# Mutating a minibinder against UPF0102 protein DDW79_02590

The target is UPF0102 protein DDW79_02590 from Chloroflexota.

Target sequence: MGTKKQELGRWGEQVASDYLSQKGYEIIGRNIQTPHGEIDILASLEQTLIFIEVKTRTNTLYGDPENSITSRKLIHMEESAGYYIQNTEYTGTWQCDVIAILKLATKPHEIVHFENVIS

Starting minibinder sequence: QRLAVTIDIDGRIPLRAAADLRDEDGDPSPSGLSPELRAFFRQVLREAKEHGASDAVLDEIRDFFRSR

Predicted complex (target, then binder):
């Protein structure tokens, strides 16, 4: 049994996976381990490989540092994507995305999807 | 670089805003300034508010662009 934070993260990743599938993405894998960290979701759309970081929030209070997207997190995403691409010898197009899942107490959750966050 | 933000709320038709931004070969810019990125950020915030996005969504958008 995981902690409440771990359970929330797993729920958020499932929500993100379902959202992507509904939008026509093909889910290739989840929780892919690399020396630089974990790729939460790997998907493809229109011959583009998409590396996805999922973050999940349960409150509206601004300023929780653990939930912020930082330059360091973006660098780690890029390093993990790079490792995967090199290791599989992938030569096609690719991008990195972030999906934020906002869990609300009495309303349906909200999704913000930031596409192509590393350039 | 093509940047896009999609906001999906409670089965509504998702709001999507996108822009082609001129970054120098994927470099996030040594100057730290991007008038085009700031304009896109303002557009995304304005449209999110008009779409009825919660304060949580607006904060997430602000955090994302602040980290750029």
């Amino acid at each position: 049994m995981g902690t409440k934070k771990q359970e929330l993260g797993r729920w958020g990743e499932q929500v993100a996976s379902d959202y992507l599938s509904q939008k026509g993405y093909e889910i290739i894998g989840r929780n892919i381990q690399t020396p630089h960290g974990e790729i939460d979701i790997l998907a493809s759309l229109e011959q583009t490989l998409i590396f996805i970081e999922v973050k999940t929030r349960t409150n509206t209070l601004y300023g929780d540092p653990e939930n912020s997207i930082t330059s360091r997190k973006l660098i780690h995403m890029e390093e993990s994507a790079g490792y995967y691409i090199q290791n599989t010898e992938y030569t096609g197009t690719w991008q990195c995305d972030v999906i934020a899942i906002l869990k609300l107490a009495t309303k349906p959750h909200e999704i913000v999807h930031f596409e192509n966050v590393i350039s | 670089q093509r940047l896009a933000v999609t906001i999906d709320i409670d089965g509504r038709i998702p709001l999507r805003a996108a822009a082609d931004l001129r970054d120098e070969d994927g470099d996030p810019s040594p100057s730290g300034l991007s008038p085009e990125l700031r304009a896109f950020f303002r557009q995304v915030l304005r449209e999110a508010k008009e779409h009825g996005a919660s304060d949580a969504v607006l904060d997430e958008i602000r955090d994302f662009f602040r980290s750029r």

All structures and binding effects described here are computer predictions, not laboratory measurements.

## Design 1

D8N+D59V+E60I+F64I is expected to reduce affinity sharply. In the binder's second helix, E60 forms salt bridges with target K55 and R57, which isoleucine cannot make. Binder I64 still meets target F114 and gains I69 and V98, but gives up V117. The mutations arrive together, so none can be singled out. The starting design remains the parent sequence.

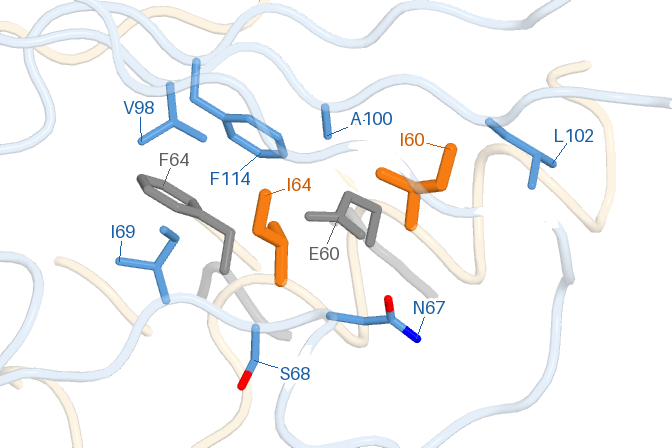
E60I and F64I near target I69, V98 and F114, with old side chains in gray, new ones in orange and target residues in blue. Throughout, dashed lines are the polar contacts of just the one model drawn; a bond that most other predictions lack is treated as absent in the text.

## Design 2

With I7V+I61V+S67A+R68M, predicted affinity rises. Binder S67 hydrogen-bonds to the backbone of target I69; alanine instead nestles against target I69 and T70 and makes a backbone hydrogen bond to S71. A small nonpolar group may suit this spot. Binder M68 gives up arginine's hydrogen bond to target V117, and both new valines remain peripheral. All four mutations enter the parent sequence.

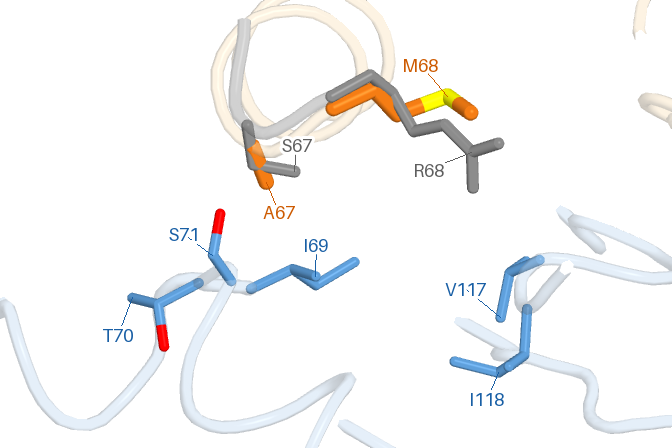
S67A and R68M beside target I69, T70, S71 and V117.

## Design 3

A4T+A56Q is predicted to be strongly deleterious. In the binder's first strand, T4 keeps alanine's backbone pairing with target E115. The visible change is in the second helix, where Q56 trades nonpolar contact with target L102 for a hydrogen bond to N59. Binder S54 also loses its backbone bond to target E110, suggesting that the start of the helix sits less well.

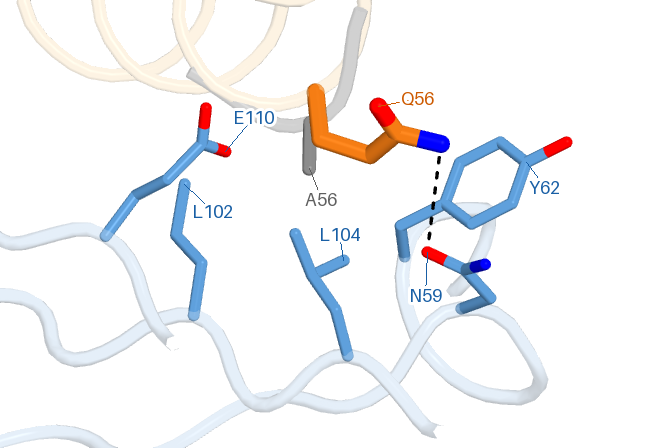
A56Q among target N59, L102 and E110.

## Design 4

For V7I+D8N+A56S+A67S, predicted binding is greatly reduced. Binder S56, like Q56, leaves target L102 for N59. Binder S67 replaces snug contact with target I69 and T70 by a hydrogen bond to the I69 backbone, and N8 loses touch with target Y19. Both serines suggest that a new hydrogen bond need not repay lost packing.

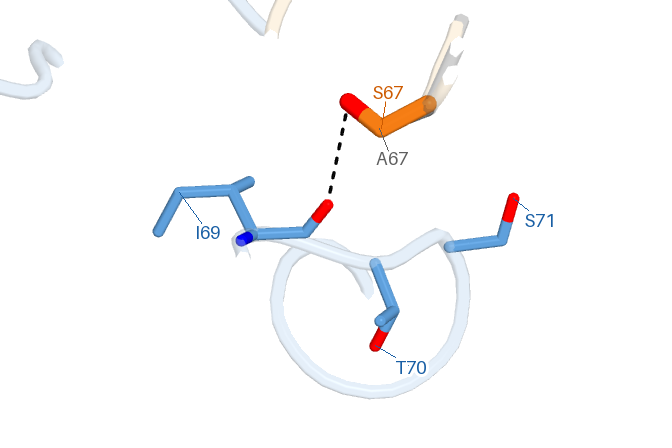
A67S next to target I69, T70 and S71.

## Design 5

L3I+V5A+I13V+F64H is predicted to destabilize the complex severely. The model cannot place this binder reliably, so its contacts are unknown. In the parent sequence, V5 and F64 both rest against target F114. Shrinking one and making the other more polar plausibly weakens this hydrophobic cluster.

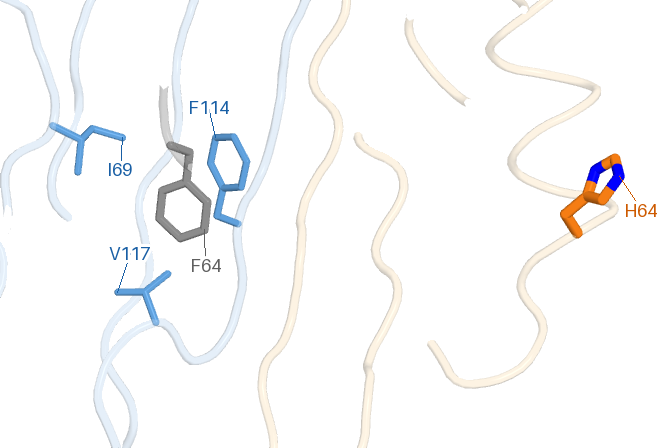
F64H laid onto the parent sequence's pose, near target I69, F114 and V117.

## Design 6

Under E60N+D63H, predicted affinity falls steeply, and no dependable binding mode emerges. Both mutations remove negative charge from the helix facing target K55 and R57. Asparagine also brings a short polar group to where binder E60 lies along target A100, L102 and F114. Either change might matter.

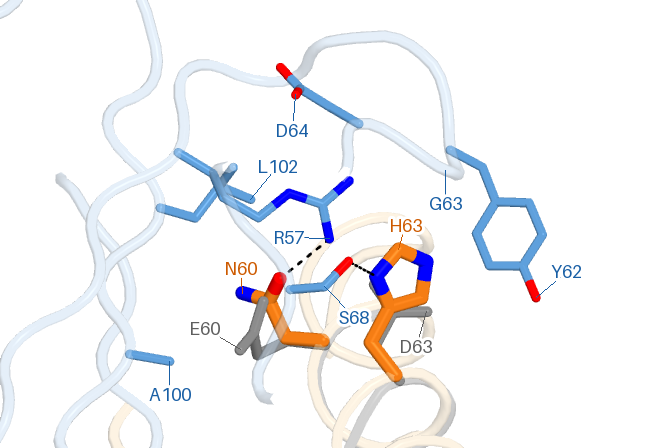
E60N and D63H with target R57, A100 and L102.

## Design 7

L3F+A4L+V7T+A67N is expected to reduce affinity substantially, and the binder's placement becomes uncertain. The first three mutations alter the strand that pairs with the target, including A4, which lies against target E115. The last puts a polar amide against target I69 and T70. Crowding or mismatched polarity could be responsible.

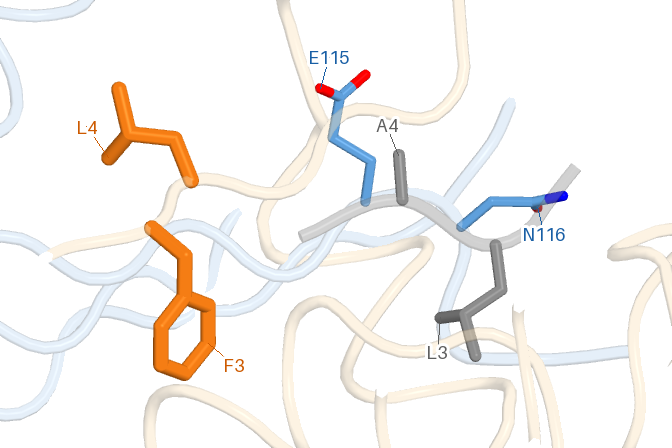
A4L and L3F laid onto the parent sequence's pose, beside target E115 and N116.

## Design 8

I13E+D27P is predicted to be beneficial. Both positions lie in binder loops. I13 only grazes target K23, and neither new residue contacts the target steadily, although binder Q1 now engages target N116 and S119. Proline may stiffen its loop and glutamate may suit solvent exposure, but the contacts do not explain the gain. Both mutations join the parent sequence.

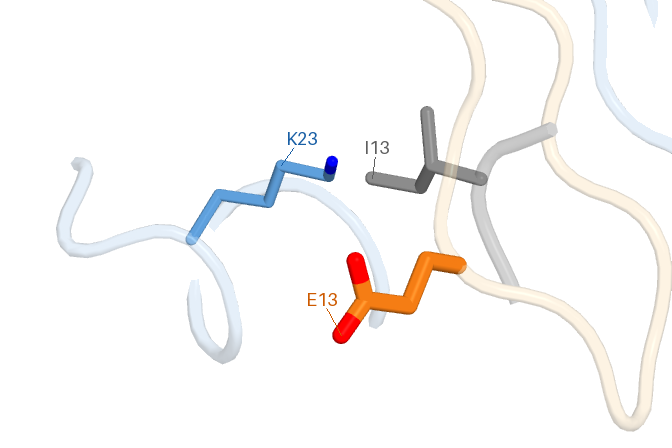
I13E near target K23.

## Design 9

Q1K+D10L+F64M+A67K is predicted to be deleterious. Binder K1 loses glutamine's hydrogen bond to target N116. Binder L10 and K67 preserve their predecessors' contacts, while M64 keeps target F114 and V117 and adds V98. Elsewhere, binder A56 slips off target L102 and E60 off target F114, hinting at a shifted helix.

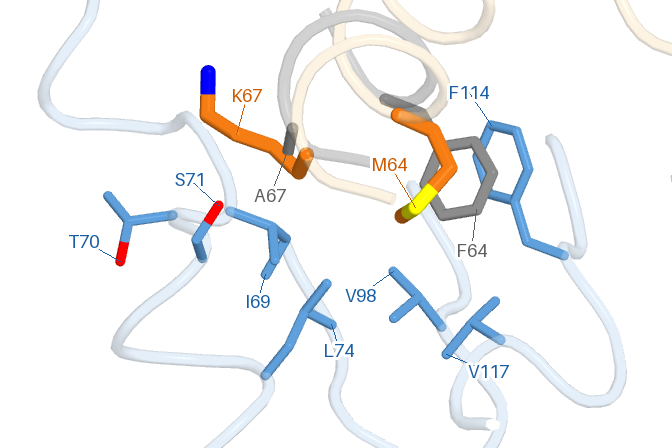
A67K and F64M among target I69, T70, V98, F114 and V117.

## Design 10

With S54R+A56Q+E60K+M68L, predicted binding is drastically reduced, leaving no trustworthy model of the complex. Binder K60 would bring positive charge toward target K55 and R57, probably repelling them. The design also replaces binder S54, which hydrogen-bonds to target E110, and repeats the polar substitution facing target L102.

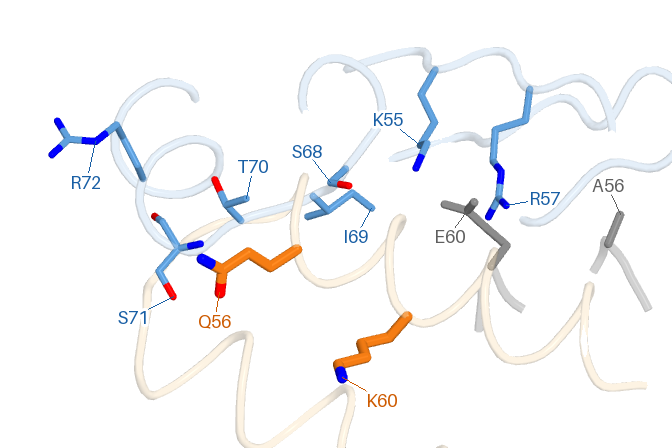
E60K and A56Q laid onto the parent sequence's pose, with target K55, R57 and I69.

## Design 11

A56L+E60A is predicted to be neutral. Binder L56 keeps target L102 and reaches T58 and L104, so this site accommodates a larger nonpolar side chain. Binder A60 loses the salt bridges and only brushes the target. Either leucine compensates, or those bridges contribute less than they appear to. The parent sequence is retained.

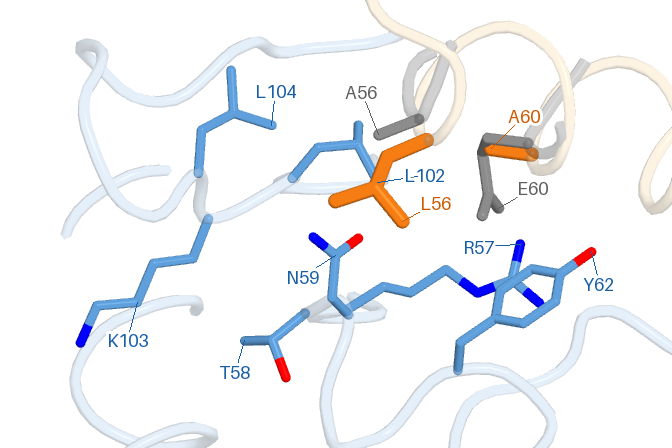
E60A and A56L near target R57, T58, L102 and L104.

## Design 12

D8E+E60K is predicted to destabilize the complex markedly, and the binding geometry is unresolved. Lysine again threatens repulsion from target K55 and R57. However, lengthening binder D8, which touches target Y19 and pairs with the I111 backbone, may also contribute.

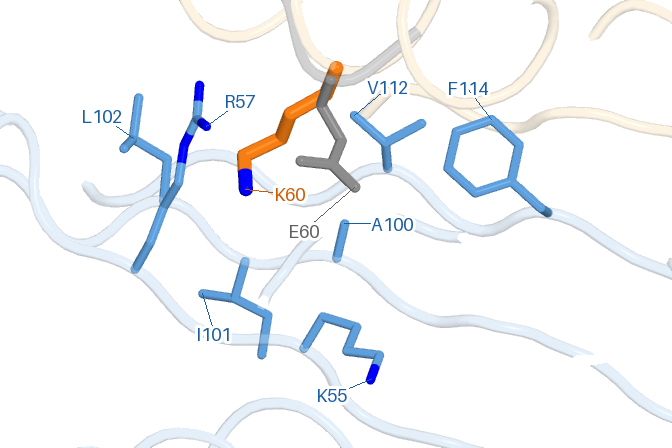
E60K among target K55, R57, L102 and F114.

## Design 13

For T6S+E60A, predicted binding is essentially unchanged. Binder S6 preserves threonine's backbone pairing with target H113. Binder A60 again gives up the salt bridges, this time without leucine at position 56. They therefore seem dispensable: the losses accompanying isoleucine, asparagine and lysine may reflect poor fit, repulsion or companion mutations. Neither mutation is carried forward.

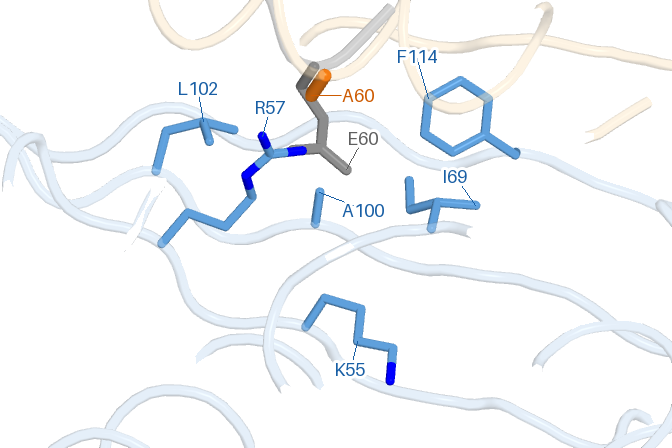
E60A facing target K55, R57, A100 and F114.

## Design 14

T6D+F64N is expected to reduce affinity greatly, and the model finds no convincing arrangement. Aspartate favors strands less than threonine or serine does, which could disturb pairing with target H113. Asparagine removes the binder's aromatic ring from target F114 and V117. Both halves of the interface may suffer.

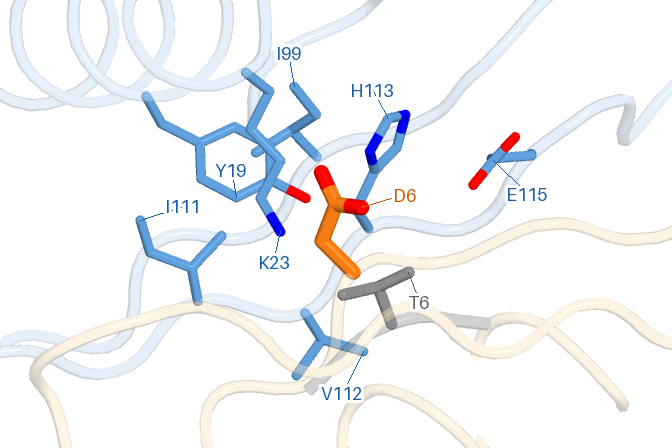
T6D laid onto the parent sequence's pose, near target Y19, H113 and E115.

## Design 15

With D10R+D63E+F64Y+M68V, predicted affinity falls. Yet binder E63 extends aspartate's salt bridging from target R57 to K55, and Y64 adds target I69 to F114 and V117. Binder R10 and V68 change little. Binder A56 does lose target L102, and L3 loses target V117, but the contacts offer no clear explanation.

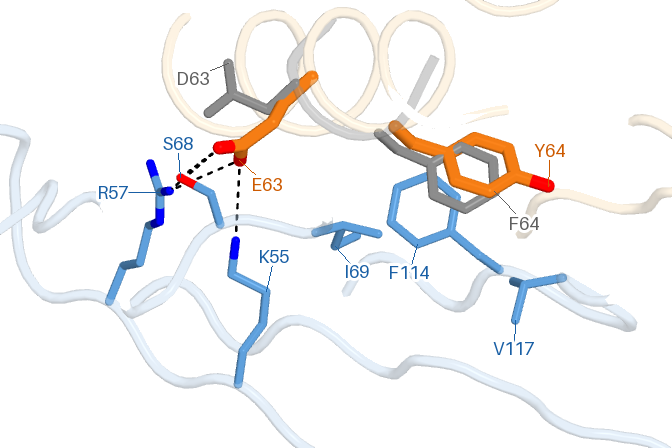
D63E and F64Y with target K55, R57, I69, F114 and V117.

## Design 16

R2Q+R16A+S54H+V57R is predicted to be highly deleterious, with no reliable docked structure. R16A removes the binder's salt bridge to target E115, and S54H removes a hydroxyl beside target E110. V57R puts a long, charged side chain where valine fits against target L102, E110 and V112, probably crowding the site.

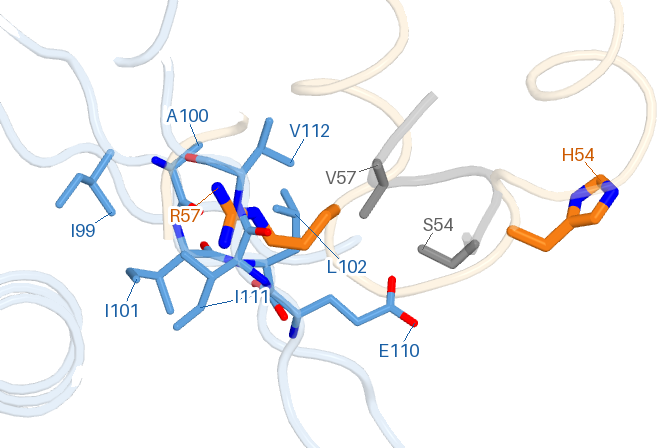
V57R and S54H laid onto the parent sequence's pose, beside target L102, E110 and V112.

## Design 17

Q1V+F64V is expected to reduce affinity. Binder V1 still touches target S119 but loses the hydrogen bond to N116. Binder V64 meets target I69 and F114 but no longer reaches V117, so valine may be too small to cover this patch. The parent sequence stays as it is.

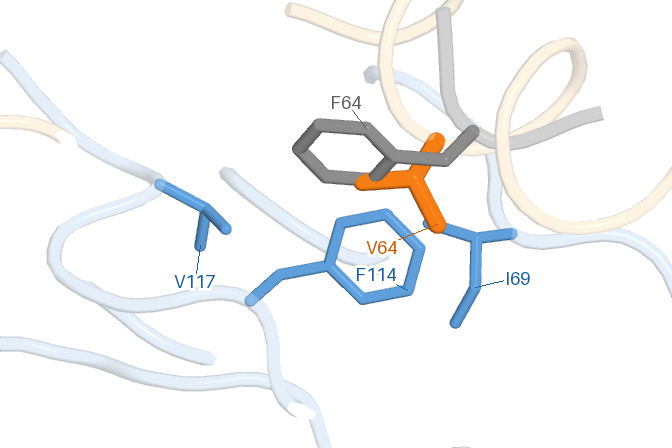
F64V beside target I69, F114 and V117.

## What this target wants from a binder

The best design is design 8, which adds I7V+I13E+D27P+I61V+S67A+R68M to the starting sequence. Its predicted affinity is much higher, and its interface is modelled with confidence.

Final sequence: QRLAVTVDIDGREPLRAAADLRDEDGPPSPSGLSPELRAFFRQVLREAKEHGASDAVLDEVRDFFRAM

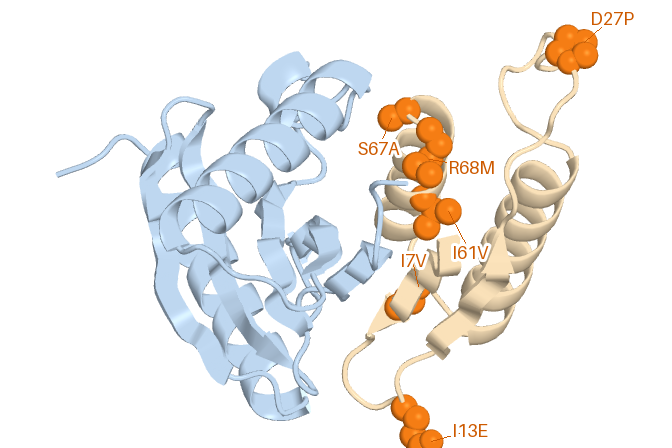
The final complex, with the target in pale blue, the binder in pale orange and side chains that differ from the start as orange spheres.

The predictions favor a binder strand whose positions 4, 6 and 8 pair through their backbones with target E115, H113 and I111, with threonine or serine at 6. Around it, the best design keeps polar anchors: binder Q1 to target N116, binder R16 to target E115 and binder S54 to target E110.

They also favor nonpolar packing: alanine or leucine at binder 56 against target L102, valine at 57 against target L102 and V112, and alanine at 67 against target I69 and T70. Binder V5 and F64 share target F114, and every design replacing F64 has lower predicted affinity. Near target K55 and R57, the favored binder helix carries E60 and D63, although alanine is tolerated at 60.

Because mutations always come in groups, these preferences are inferences. The predictions argue against lysine at binder 60, polar residues at 56 or 67, arginine at 57, and replacing D8 or F64.